# Fitting a minibinder to a MarR family repressor

This site poses a problem of mixed chemistry. Its helices offer leucine and tyrosine side chains, while the neighbouring strands and loops carry lysine, arginine and backbone groups that need polar partners. A binder has to cover the greasy parts without stranding the polar ones.

The target is the MarR family 2-MHQ and catechol resistance regulon transcriptional repressor of Abyssicoccus albus.

Target sequence: MSEEKSLKSWVILSRAFHAVEKKTAEDIRQYGVSPTEFGVLELLYHKGKQPIQKIAQSILLTSGSMTYVIQKLEKEGYIRKSVCENDKRVTYIKLSTKGLLLIGEAFPKHAKAVNKIFENLTETEQVELQNLLKKVGKS

Starting minibinder, 65 residues: EPEYEFDEEDTVEAVAAVIRVLAKNNTDKKVLKHFYKAFVKFYKAKGGDPKLKKALKILKKAAGL

In silico complex, binder last:
């Protein structure tokens, strides 16, 4: 395998990522939150109440960036904190009723927008893409 | 993992609105089922409020329960 093919794969992957990221960010803008804030709300929507450390790991943020995003979401009234009674070192984050309303309306629309981004792929091609990207990400 | 719970300060009207939004927007049944226990718990805590009962009936149908 030539180094030339690997470099080309990297360039194509990088350009595809930025194109998809741009389109998803454009959709998210409509809902009045940043892409990172939306990612936190989406995670809580699907998973429910989560320890703050799990959220940071799931959305790949540094602890400093996570603190800022959580503070902003809390200030906006979309999430609430609670301390675990059995282990006060653990802080849980959950959606507020306002936050659940926002993401409950937004996520179905966002899912359709994401589906449209991939509409030129067949179902088989989309699964193949997922498998190939997993192989690259594991190395 | 801890279960989701609504706060005591949440109003019947706000929670009923959330239930209706989730039921109306073709929300993933897994997500509906995930929050369903919390909605039922809140309904019971509010004395079986009729507004919540009506909303929960719609949500239960949407969730396939």
């Amino acid at each position: 395998m030539s180094e030339e093919k690997s470099l080309k794969s990297w360039v194509i992957l990088s350009r595809a990522f930025h194109a998809v990221e741009k389109k998803t960010a454009e959709d998210i803008r409509q809902y009045g939150v940043s892409p990172t804030e939306f990612g936190v709300l989406e995670l809580l929507y699907h998973k429910g109440k989560q320890p703050i450390q799990k959220i940071a790991q799931s959305i790949l943020l540094t602890s400093g960036s996570m603190t800022y995003v959580i503070q902003k979401l809390e200030k906006e009234g979309y999430i609430r904190k609670s301390v675990c009674e059995n282990d006060k070192r653990v802080t849980y984050i959950k959606l507020s009723t306002k936050g659940l309303l926002l993401i409950g309306e937004a996520f179905p629309k966002h899912a359709k927008a994401v589906n449209k981004i991939f509409e030129n792929l067949t179902e088989t091609e989309q699964v193949e893409l997922q498998n190939l990207l997993k192989k690259v990400g594991k190395s | 993992e801890p279960e989701y719970e609504f706060d005591e300060e949440d109003t019947v009207e706000a929670v009923a609105a959330v239930i209706r939004v989730l039921a109306k927007n073709n929300t993933d049944k897994k997500v509906l089922k995930h929050f369903y226990k919390a909605f039922v718990k809140f309904y019971k805590a509010k004395g079986g409020d009729p507004k919540l009962k009506k909303a929960l009936k719609i949500l239960k149908k949407a969730a396939g329960l």

Every structure and outcome here is a computed view of the interface, and none comes from a laboratory measurement.

The binder initially lays its N-terminal loop near the target's Arg80, Lys94 and Thr97, its first helix against Leu100 and Leu101, and its second helix against Tyr45 through Gly48. Each candidate adds mutations to the incumbent, the best design so far, and is compared with it. Binder positions discussed here all fall below 40 and target positions above it.

## P2T and D10N

What do P2T and D10N do to binding? They are predicted to impair it severely. In the incumbent's loop, Pro2 grazes the target's Lys49 and Asp10 hydrogen-bonds to Thr97. The candidate has no reliable placement, so the effects of removing the rigid proline and the charge cannot be separated.

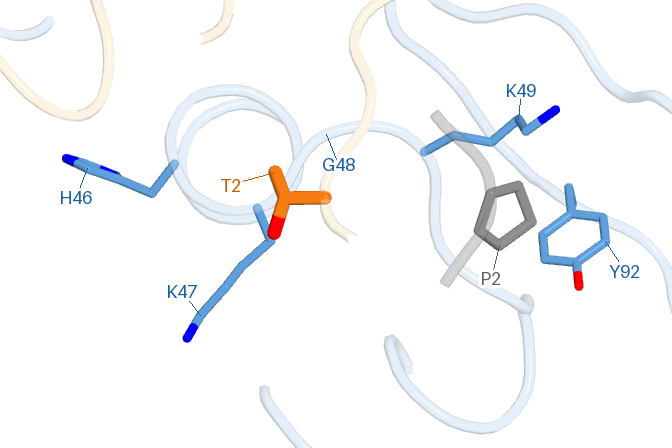
P2T overlaid on the incumbent's pose near His46 through Lys49 and Tyr92, with the old side chain gray, the new one orange and target residues blue. Throughout, dashed lines are the polar contacts of just the one model drawn; the text goes by what most predictions agree on, which may be fewer bonds.

## F6Q, V18L and V31F

What happens when F6Q, V18L and V31F are introduced? Predicted binding decreases sharply. The incumbent's Phe6 and Val18 both rest on the target's Leu100, while Val31 meets Tyr45 and His46. Enlarging the two helical valines may crowd these surfaces, but without a dependable pose that remains a guess.

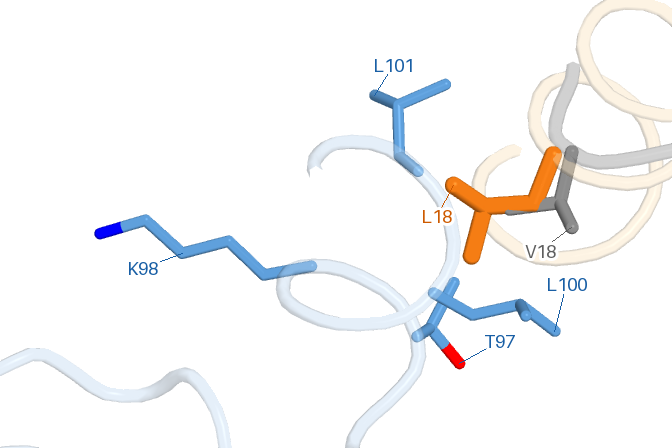
V18L overlaid on the incumbent's pose near the target's Thr97, Lys98, Leu100 and Leu101.

## P2V, V31Y and H34Q

Do P2V, V31Y and H34Q bring about stronger binding? No, modelled binding weakens. Val2 finds the target's Lys47, and Tyr31 touches His46 and hydrogen-bonds to its backbone, but lacks valine's contact with Tyr45. Gln34 gives up histidine's hold on Lys47 and Gly48. These losses on the second helix may outweigh the gains, which include new contacts from the first helix.

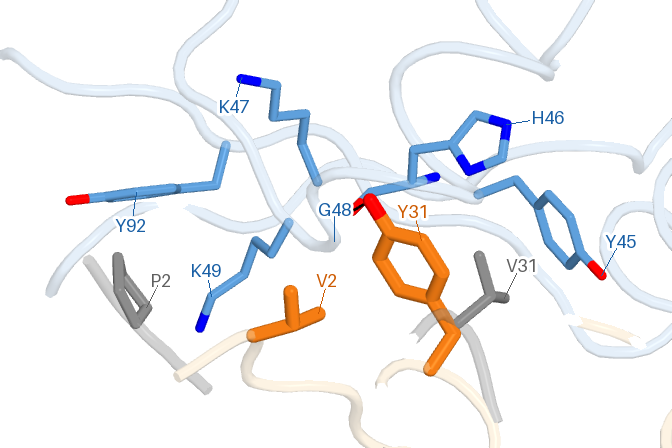
V31Y and P2V beside the target's Tyr45 through Lys49 and Tyr92.

## E1R, E3R and E5N

Are E1R, E3R and E5N likely to hurt the interaction? Yes, they are predicted to hurt it, and no convincing pose emerges. The incumbent's Glu1 has no lasting partner, Glu3 brushes the target's Lys49, and Glu5 bonds through its backbone to Lys94. Making this acidic stretch positive plausibly sets it against those lysines.

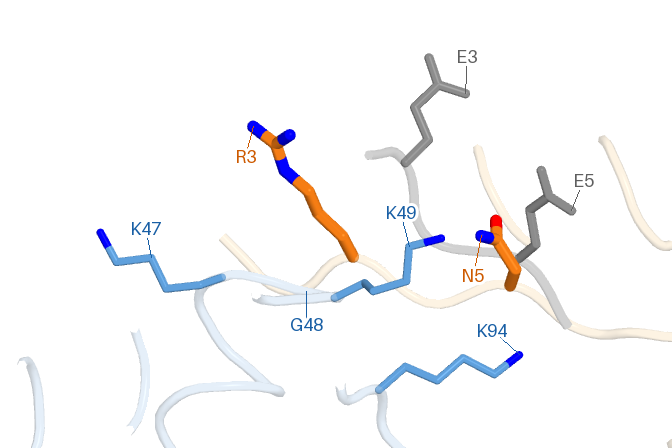
E3R and E5N overlaid on the incumbent's pose near the target's Lys47, Gly48, Lys49 and Lys94.

## D10A and V31L

How do D10A and V31L affect binding? They enhance predicted binding, and this candidate becomes the incumbent. Ala10 rests against the target's Thr97 where aspartate formed a hydrogen bond, and Leu31 keeps valine's contacts with Tyr45 and His46.

The binder's loop also rearranges. Tyr4 moves its hydrogen bond from the backbone of Leu95 to that of Tyr45, Glu5 trades its backbone bond to Lys94 for a salt bridge with Lys49, and Asp7 loses its bridge to Lys94. The gain cannot be assigned to either mutation alone.

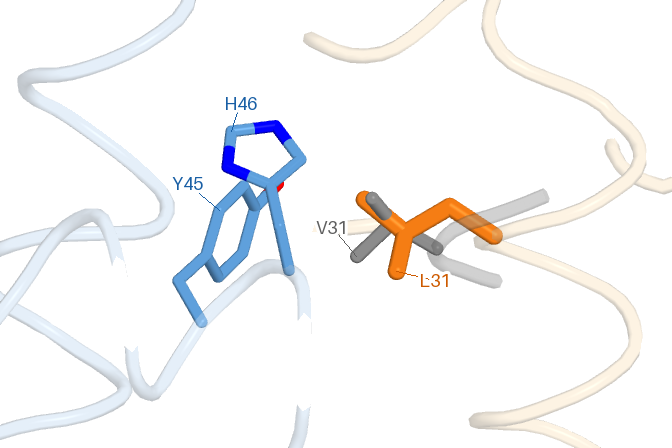
V31L beside the target's Tyr45 and His46.

## Y4S and V21N

Suppose Y4S and V21N are introduced: what happens? Computed binding drops steeply, leaving no trustworthy pose. The incumbent's Tyr4 lies on the target's Gly48 and bonds to the Tyr45 backbone, while Val21 on the first helix covers Leu101 and Glu105. Small polar replacements probably offer too little nonpolar surface.

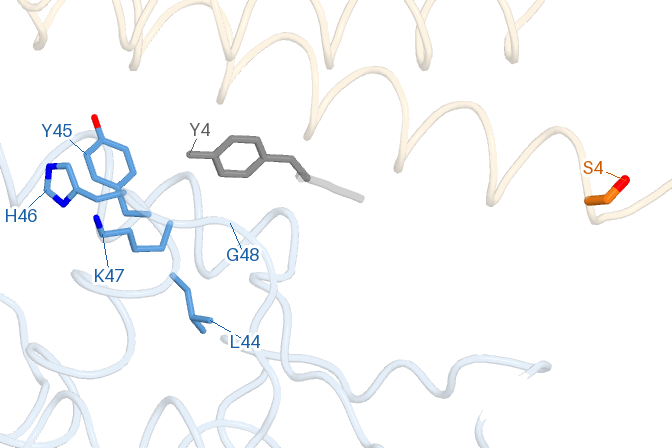
Y4S overlaid on the incumbent's pose near the target's Leu44 through Gly48.

## E3Y, F6V and E9D

Do E3Y, F6V and E9D produce stronger binding? Yes, stronger binding is predicted, and all three carry forward. Tyr3 gives up glutamate's salt bridge with the target's Lys49 but keeps the backbone pairing. It also lies across His46, Lys47 and Gly48 and hydrogen-bonds to the backbones of Tyr45 and His46. A flat ring with a hydroxyl seems well suited to this exposed backbone.

Val6 withdraws from Leu100, while the binder's Tyr4 shifts onto Leu95 and Leu100, perhaps filling in for phenylalanine. Asp9 forms a salt bridge with Arg80, which the longer glutamate only skimmed. Any of these changes may contribute.

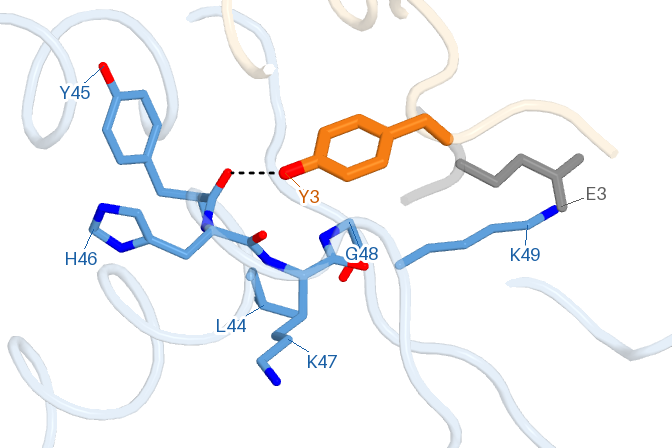
E3Y beside the target's Leu44 through Lys49.

## P2D and E5D

Are P2D and E5D likely to harm the interaction? Yes, the predicted harm is large, and the binder's placement becomes uncertain. The incumbent's Glu5 forms a salt bridge with the target's Lys49 and a backbone bond to Lys94. Aspartate keeps the charge but may lack the reach, and replacing Pro2, which only brushes Lys49, may loosen the loop.

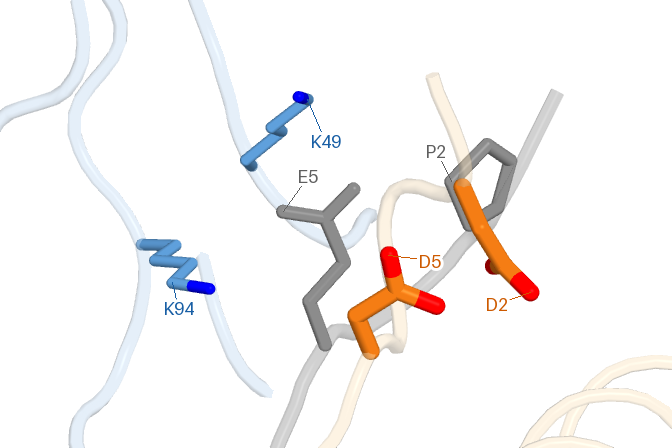
E5D and P2D with the target's Lys49 and Lys94.

## P2A, V21H and N25D

What effect do P2A, V21H and N25D have? They greatly impair predicted binding, and no clear pose results. Besides removing the loop's proline, they alter Val21, which sits on the target's Leu101 and Glu105, and Asn25, which meets Pro108. A bulkier polar ring and a new negative charge may both fit poorly beside this partly nonpolar, partly acidic helix.

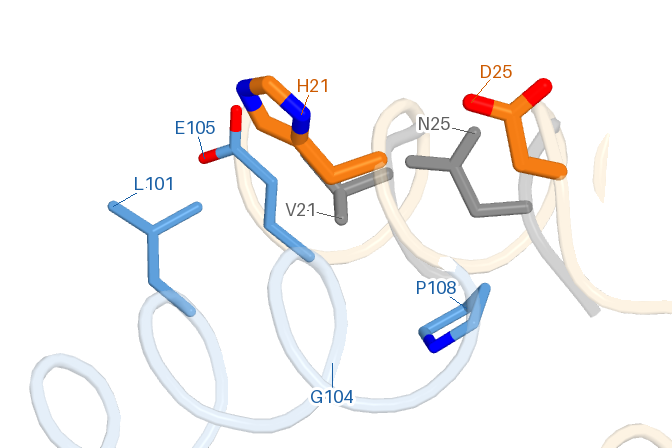
V21H and N25D with the target's Leu101, Gly104, Glu105 and Pro108.

## A17P and N26D

What happens with A17P and N26D in place? Modelled binding falls a long way, with no settled pose. Ala17 hardly contacts the target's Leu101, but proline there could disrupt the binder's first helix. Asn26, just past that helix, hydrogen-bonds to Tyr45, and aspartate lacks its ability to donate a side-chain hydrogen bond.

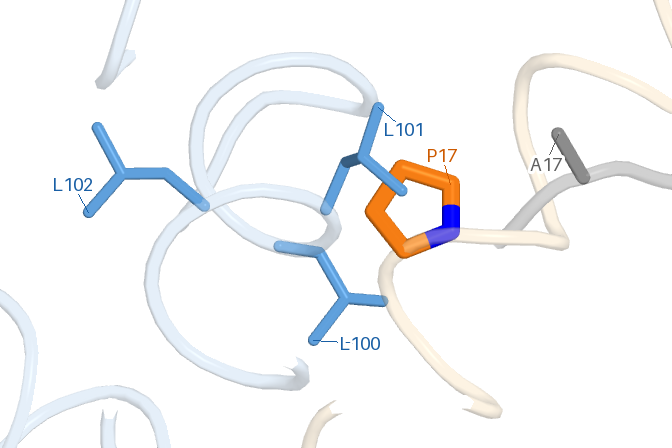
A17P overlaid on the incumbent's pose near the target's Leu100, Leu101 and Leu102.

## Y4F and L22Y

Do Y4F and L22Y strengthen binding? No, predicted binding weakens greatly. Phe4 keeps the target's Leu100 but leaves Leu95 for Tyr45 and Gly48. Tyr22 retains leucine's contacts with Tyr45 and Leu100, adding Gly104 and a bond to the Leu100 backbone.

Meanwhile the binder's Tyr3 loses Gly48 and its bond to Tyr45, and Glu5 loses its bond to Lys94. Unseating the loop may cost more than the new contacts repay.

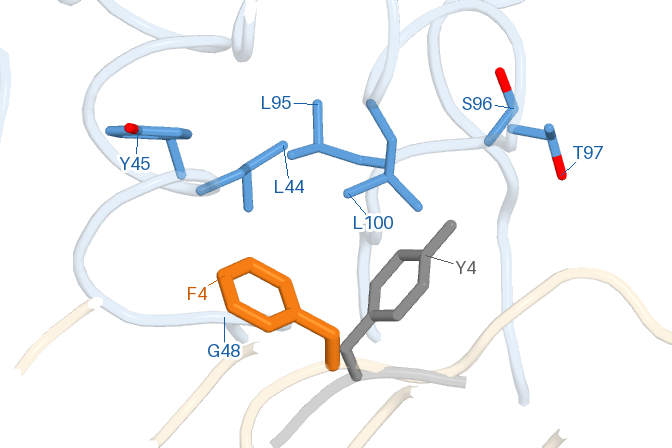
Y4F with the target's Leu44, Tyr45, Gly48, Leu95 through Thr97 and Leu100.

## D7N and V18A

Should D7N and V18A be expected to hurt the interaction? Yes, badly, and the prediction yields no firm placement. The incumbent's Asp7 forms a salt bridge with the target's Arg80 and hydrogen-bonds to both the side chain and backbone of Thr97. Asparagine cannot supply the charge, and alanine probably leaves a gap where Val18 covers Thr97, Leu100 and Leu101.

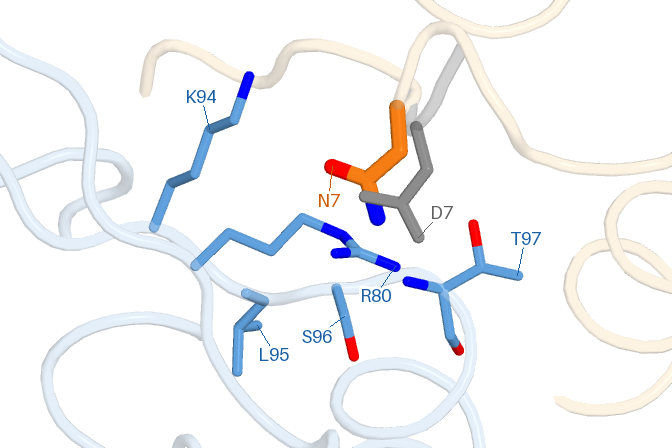
D7N with the target's Arg80 and Lys94 through Thr97.

## L31I and F35Y

What do L31I and F35Y do to binding? They are predicted to impair it. On the second helix, Ile31 keeps the target's His46 but loses Tyr45. Tyr35 retains phenylalanine's contacts with Tyr45 and Leu100 and adds a hydrogen bond to the Tyr45 backbone. The binder's Tyr3, however, loses its bonds to Tyr45 and His46, suggesting that the two hydroxyls compete for one stretch of backbone.

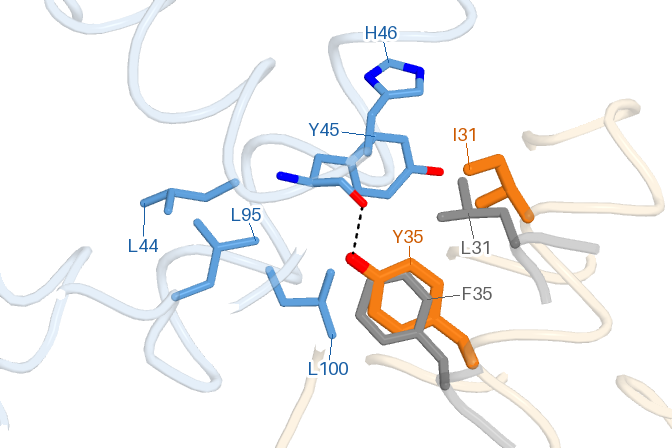
F35Y and L31I with the target's Leu44, Tyr45, His46, Leu95 and Leu100.

## Y3I and F39W

If Y3I and F39W are introduced, what happens? Predicted binding decreases heavily. Ile3 holds only the target's Lys49, losing tyrosine's reach along Tyr45 through Gly48. The binder's Tyr4 moves over to Tyr45, abandoning Leu95 and Leu100. Trp39 meets Leu100 more fully than phenylalanine does, but apparently cannot make up for the changes in the loop.

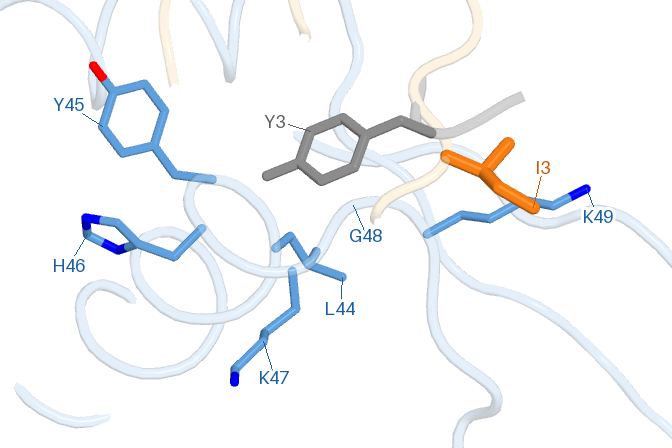
Y3I beside the target's Leu44 through Lys49.

## D7Y and N25Y

Do D7Y and N25Y lead to stronger binding? No, computed binding is far weaker, and no credible pose is found. Tyrosine removes the charge that Asp7 presents to the target's Arg80 and may be too large for its niche beside Ser96 and Thr97. A second ring, replacing Asn25, could also crowd Pro108.

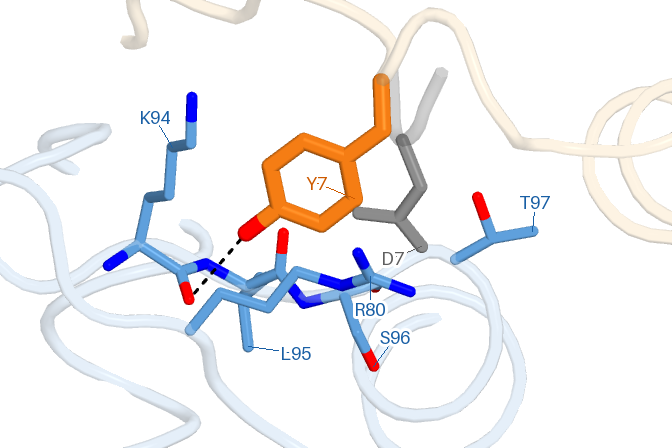
D7Y with the target's Arg80 and Lys94 through Thr97.

## A14E and L31V

Are A14E and L31V likely to hurt the interaction? No, they are predicted to help, and both are kept. Glu14 on the first helix only grazes the target's Thr97, as alanine does, and the restored Val31 meets Tyr45 and His46, as leucine does. Elsewhere, the binder's Val21 and Asn26 gain contact with Gly104, while Tyr3 stops resting on His46. The mutated residues' own contacts do not explain the improvement.

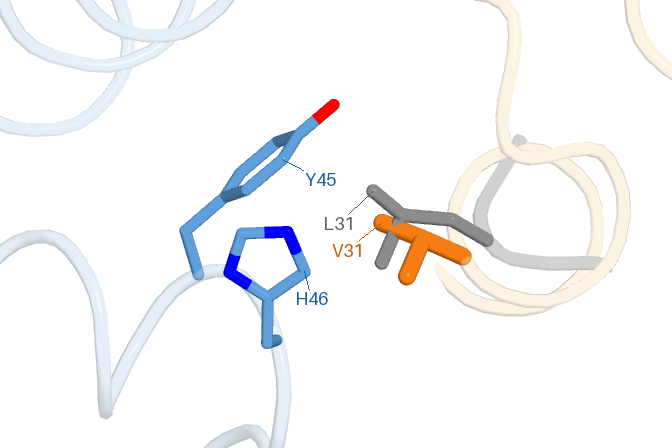
L31V beside the target's Tyr45 and His46.

## What this target wants

The best design is the one produced by A14E and L31V. It differs from the start by E3Y, F6V, E9D, D10A and A14E, and has a confidently modelled interface and far better predicted binding.

Final sequence: EPYYEVDEDATVEEVAAVIRVLAKNNTDKKVLKHFYKAFVKFYKAKGGDPKLKKALKILKKAAGL

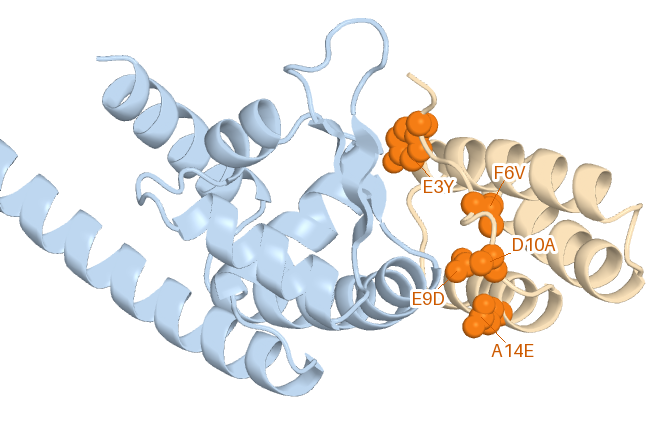
The final complex, with the target pale blue, the binder pale orange and side chains that differ from the start shown as orange spheres.

In the binder's loop, the predictions favor Tyr3 along the target's backbone from Tyr45 to Lys49, and Tyr4 on Leu95 and Leu100. They favor acids facing the basic residues: Glu1 and Glu5 at Lys49, Asp7 at Arg80 and Lys94, and Asp9 at Arg80, with Asp7 also bonding to Thr97.

On the helices, they favor modest nonpolar side chains: Val18 and Val21 over the target's Leu101, Leu22 and Phe35 against Tyr45 and Leu100, and valine or leucine at position 31 against Tyr45 and His46. The binder's Asn25 meets Pro108, and Asn26 hydrogen-bonds to Tyr45 and Gly104.

Because mutations always come in groups, the warnings are provisional. The predictions argue against replacing Pro2 or Asp7, making the N-terminus positive, putting proline in the first helix, or placing polar residues at position 21 or aromatic rings at 31. They also disfavor new contacts that come at the expense of Tyr3's hold on the target's backbone.